Biochemist: A methionine sits on a strand of the target, among valines and a glycine. The protein is an IgE-binding protein from Pleosporales, and the binder is a nanobody, numbered sequentially rather than by an antibody scheme.

Target: MPTPSFTAHHHAASTAFRATQPPNPSIKLNVYILTSTLAIIPKPQTSSKMKTSVAFSALFANAMAQGYFGVMSARSASPVHLLPLEANGGHFFLSGENSAHCPSELGEEVCAAYPGNGTVLAGGEGTLSLGVVVPGGQQIYVAPDGALSYTQPHSVYKPEGSVVEGWSRTEGEALGQLSFSDGLVACPTVEGKPWQVYGQLPGLELSPDCLGFSAITVNTTGAVAWEY

Starting nanobody: QVQLQESGGGLVQAGGSLRLSCAASGNTSSIKTSGWYRQAPGKERELVAGIFSNGATEYADSVKGRFTISRDNAKNTVYLQMNSLKPEDTAVYYCAVSTRYLGLSEEYFDYWGQGTQVTVSS

Structural biologist: Every structure and outcome here is computed, not measured. Each round is compared with the template, the best design so far.

Biochemist: The first round makes L102I, S105A and Y108F in CDR3. L102 touches target G70, V71 and V218, S105 grazes L82 and L83, and Y108 contacts P84, S95 and G96. What is the net effect on binding?

Structural biologist: A predicted gain, giving a new template. The pose shifts, and I102 trades target V71 for M72 and P84. A105 rests on L82 with a backbone hydrogen bond, while F108 keeps only P84. Better nonpolar packing may explain it, but no single mutation can take credit.

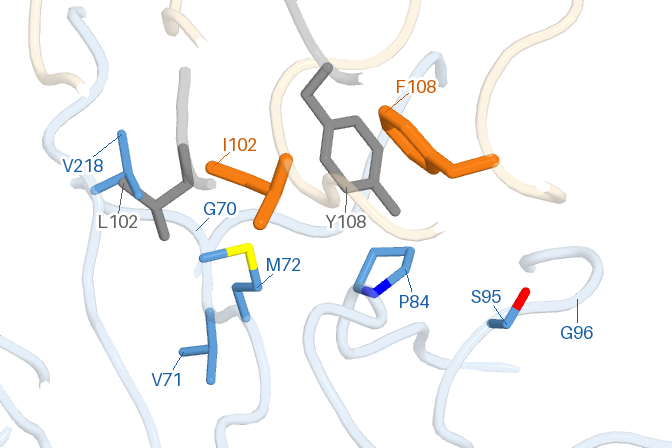
L102I and Y108F near target M72, P84 and V218, with old side chains gray, new ones orange and target residues blue. Each close-up shows one of several predicted models, with close polar atoms joined by dashes; only those that persist from model to model count as bonds in the text.

Biochemist: N54, in CDR2, hydrogen-bonds to the target's A174 backbone, I102 sits as described, and G103 brushes M72, L82 and P84. Would N54D, I102V and G103F hurt?

Structural biologist: Yes, they're predicted to hurt badly, and no reliable pose emerges. Phenylalanine may not fit where glycine does, though the other mutations could contribute.

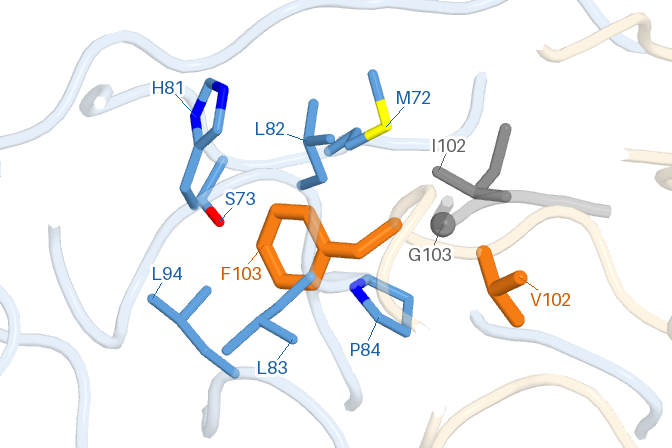
I102V and G103F laid onto the template's pose, near target M72, L82 and P84.

Biochemist: Next come Y59N, G103W and E107M. Y59 has no lasting contact, G103 lies as before, and E107 skims target L83 and S95. Is this a stronger binder?

Structural biologist: No, it's predicted to be far weaker, again without a dependable pose. Both variants with a ring at 103 suffer, hinting at crowding, but neither isolates it.

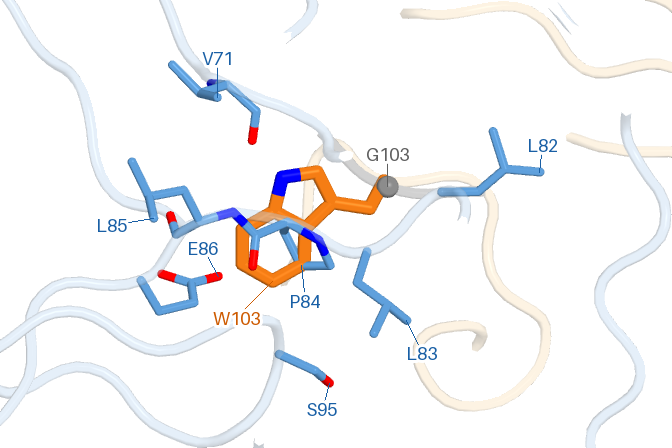
G103W laid onto the template's pose, near target L82, P84 and E86.

Biochemist: F52, in CDR2, lies against target M72 and V218. Is F52M an upgrade?

Structural biologist: No, a predicted downgrade. M52 keeps V218 but loses M72. As the pose shifts, F108 gains target L83 and A105 stops packing against L82. A flexible chain probably covers this patch less well than a flat ring.

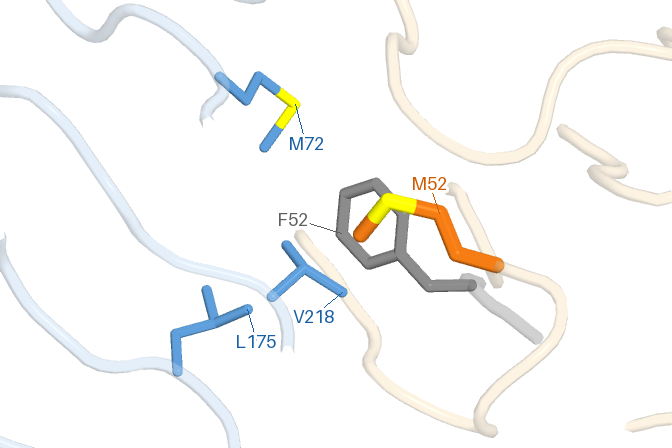
F52M beside target M72, L175 and V218.

Biochemist: The binder's E58 rests against target L175. Tell me if E58L compromises binding.

Structural biologist: It doesn't; it strengthens predicted binding and joins the template. L58 only grazes target M72, L175 and I216, and N54 loses its A174 bond in the shifted pose. Those contacts hardly explain the gain; removing a charge from greasy surroundings might.

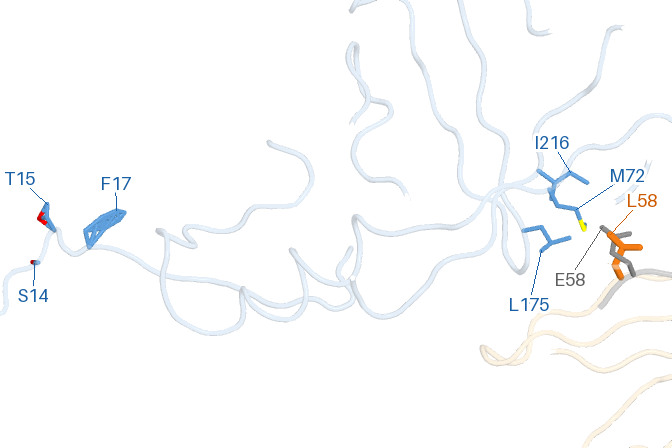
E58L near target M72, L175 and I216.

Biochemist: F52 now touches target M72, L175 and V218, L58 lies lightly beside it, and A105 holds L82. What do F52V, L58M and A105L do overall?

Structural biologist: They bring a large predicted loss, with no trustworthy pose. Losing the ring at 52 is one suspect, and added bulk at 105 another.

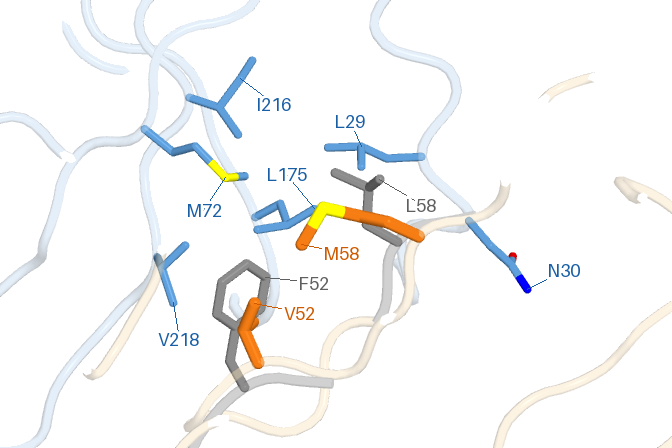
L58M and F52V near target M72, L175 and V218.

Biochemist: In CDR3, R100 forms a salt bridge with target E86, hydrogen-bonds to the G96 backbone and leans on N117. Would R100I hurt?

Structural biologist: Yes, it's expected to. The nanobody adopts a different pose, with I100 just brushing N117. Isoleucine offers neither charge nor side-chain hydrogen bonds, which likely accounts for the loss.

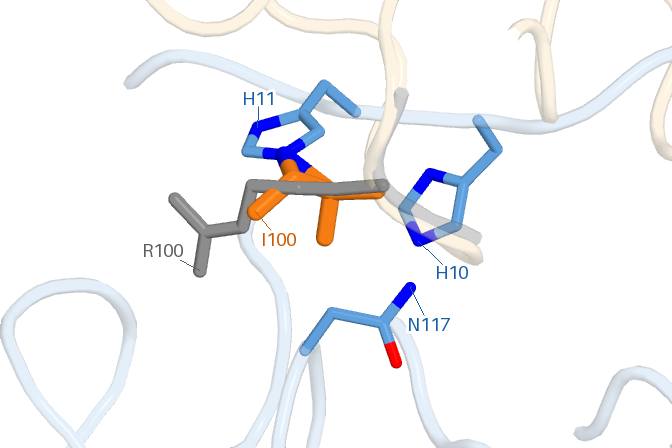
R100I near target H10, H11 and N117, with the old binder laid onto the new pose.

Biochemist: L104 and A105 both contact target L82 and hydrogen-bond to it backbone to backbone. L104 also meets M72, and E107 grazes L83. Do L104I, A105P and E107L make a stronger binder?

Structural biologist: No, a much weaker one in the prediction. The pose shifts and both backbone bonds vanish. I104 keeps only target M72, P105 has no stable contact, and I102 loses V71 and M72, though L107 settles on L83. Proline lacks a backbone NH and could disrupt the pairing, but it isn't tested alone.

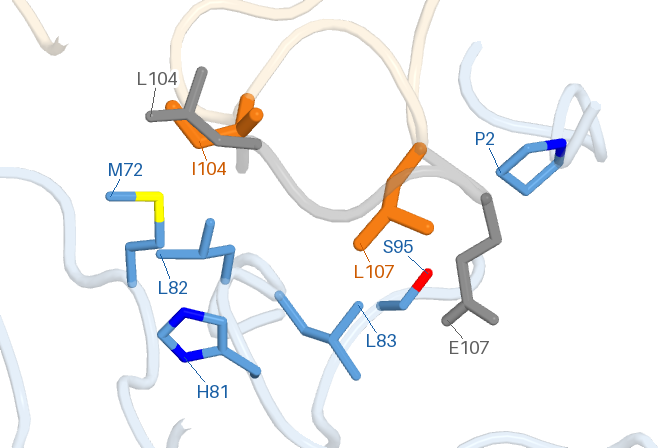
E107L and L104I near target M72, L82 and L83.

Biochemist: In the template, I102 touches target G70, V71, M72, P84 and V218. Is I102P an upgrade?

Structural biologist: Yes, a predicted upgrade, and it's carried forward. P102 keeps all but P84, and in the shifted pose Y101 packs against target T220 instead of N117. The contacts don't clearly explain the gain; proline may stiffen the loop in a suitable shape.

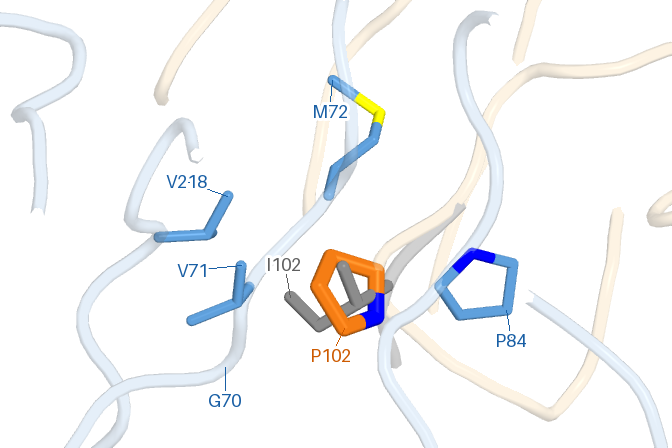
I102P beside target G70, V71, M72, P84 and V218.

Biochemist: F52 still covers target M72, L175 and V218, L58 brushes M72 and I216, and L104 holds M72 and L82. Do F52L, L58W and L104V compromise binding?

Structural biologist: Yes, severely by prediction, leaving no credible pose. Two well-packed side chains shrink while another grows, so the cause can't be singled out.

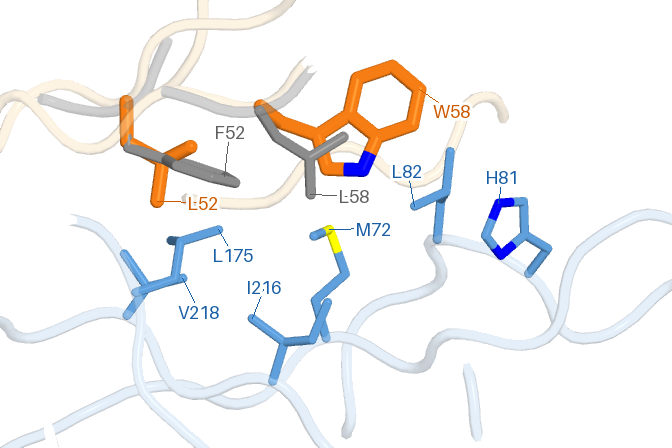
F52L and L58W laid onto the template's pose, near target M72, L175 and I216.

Biochemist: P102 nestles against target G70, V71, M72 and V218. What is the net effect of P102L, which restores the starting residue?

Structural biologist: A large computed loss. The pose shifts, and leucine keeps the other three contacts but misses M72, as it does in the starting design. That gap and a looser backbone may both matter.

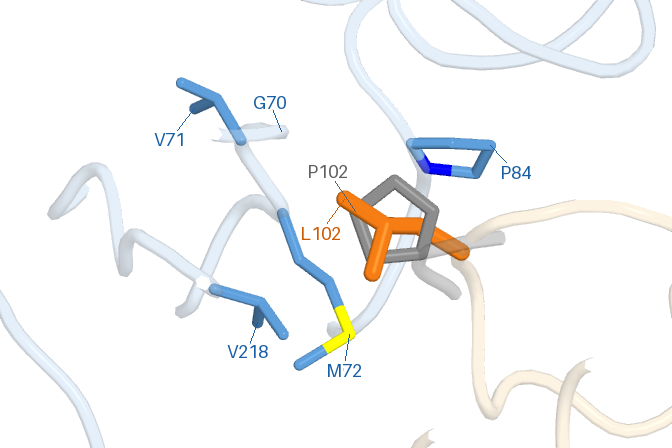
P102L beside target G70, V71, M72 and V218.

Biochemist: N54 now hydrogen-bonds to the backbone of target N219. Would N54S hurt?

Structural biologist: No, likely no real effect on predicted binding, so the template stays. S54 only skims target V218 and N219, while the shifted pose lets Y101 hydrogen-bond to T220. Either that compensates or the original bond matters little.

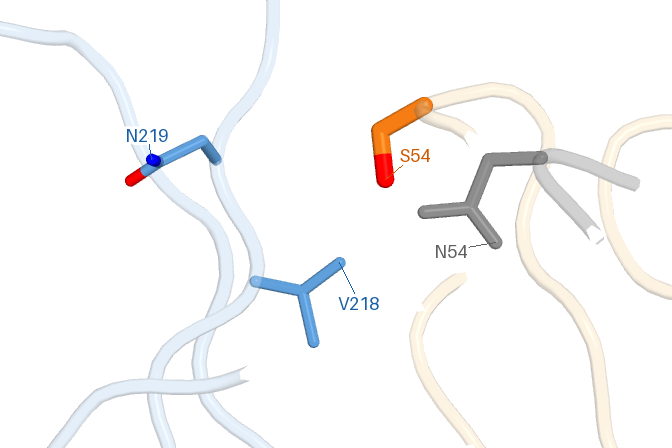
N54S near target V218 and N219.

Biochemist: Consider F52W, A56I and P102Q. A56 touches target A174 and L175, while F52 and P102 share M72 and V218 among their contacts. Is this variant stronger?

Structural biologist: No, it's modelled as far weaker, in a shifted pose. W52 loses target L175, while I56 keeps alanine's partners. Q102 gains P84 and backbone hydrogen bonds from L85 and T119, but abandons M72 and V218. The new bonds may not repay the lost packing, though all three mutations are suspects.

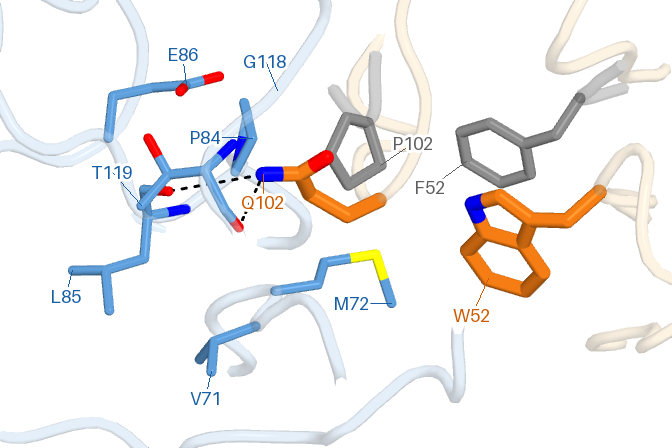
P102Q and F52W near target M72, P84, L85 and T119.

Biochemist: And F52A, removing the ring that lies on target M72, L175 and V218: is that an upgrade?

Structural biologist: No, a steep predicted downgrade, with no convincing pose. As a lone mutation, it suggests that the ring's coverage of this patch helps anchor the nanobody.

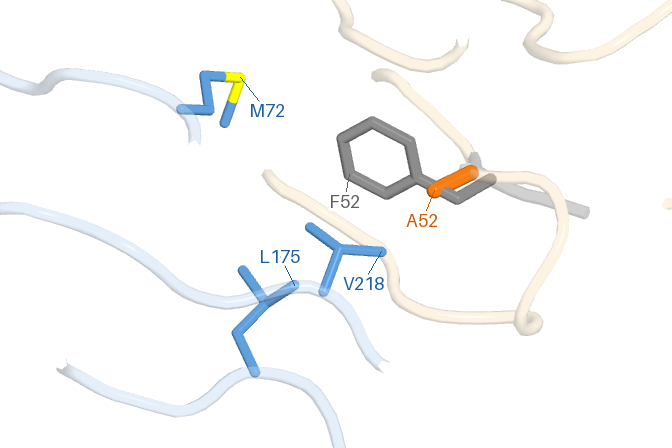
F52A laid onto the template's pose, near target M72, L175 and V218.

Biochemist: Which design comes out best?

Structural biologist: The one carrying E58L, L102P, S105A and Y108F. It's predicted to bind far better than the start, with a confidently modelled interface.

Final nanobody: QVQLQESGGGLVQAGGSLRLSCAASGNTSSIKTSGWYRQAPGKERELVAGIFSNGATLYADSVKGRFTISRDNAKNTVYLQMNSLKPEDTAVYYCAVSTRYPGLAEEFFDYWGQGTQVTVSS

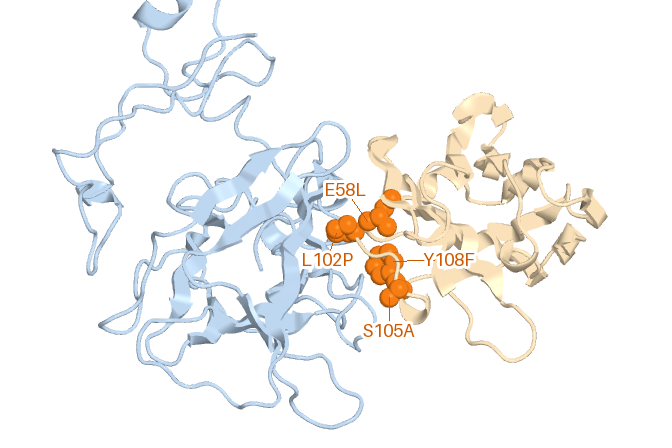
The whole final complex, with the target pale blue, the binder pale orange and side chains that differ from the start as orange spheres.

Biochemist: So what does this target want from a binder?

Structural biologist: The predictions favor nonpolar cover around target M72 and V218, from phenylalanine at binder position 52 and proline at 102. They prefer leucine to glutamate at 58, and arginine to isoleucine at 100, opposite target E86. The best design also pairs the backbone of L104 and A105 with target L82 and rests F108 on P84. Position 54 tolerates asparagine or serine.

They argue against shrinking F52, removing the charge at 100 or returning to leucine at 102. Large rings at 103 and proline at 105 also look risky, though that evidence comes only from combined mutations.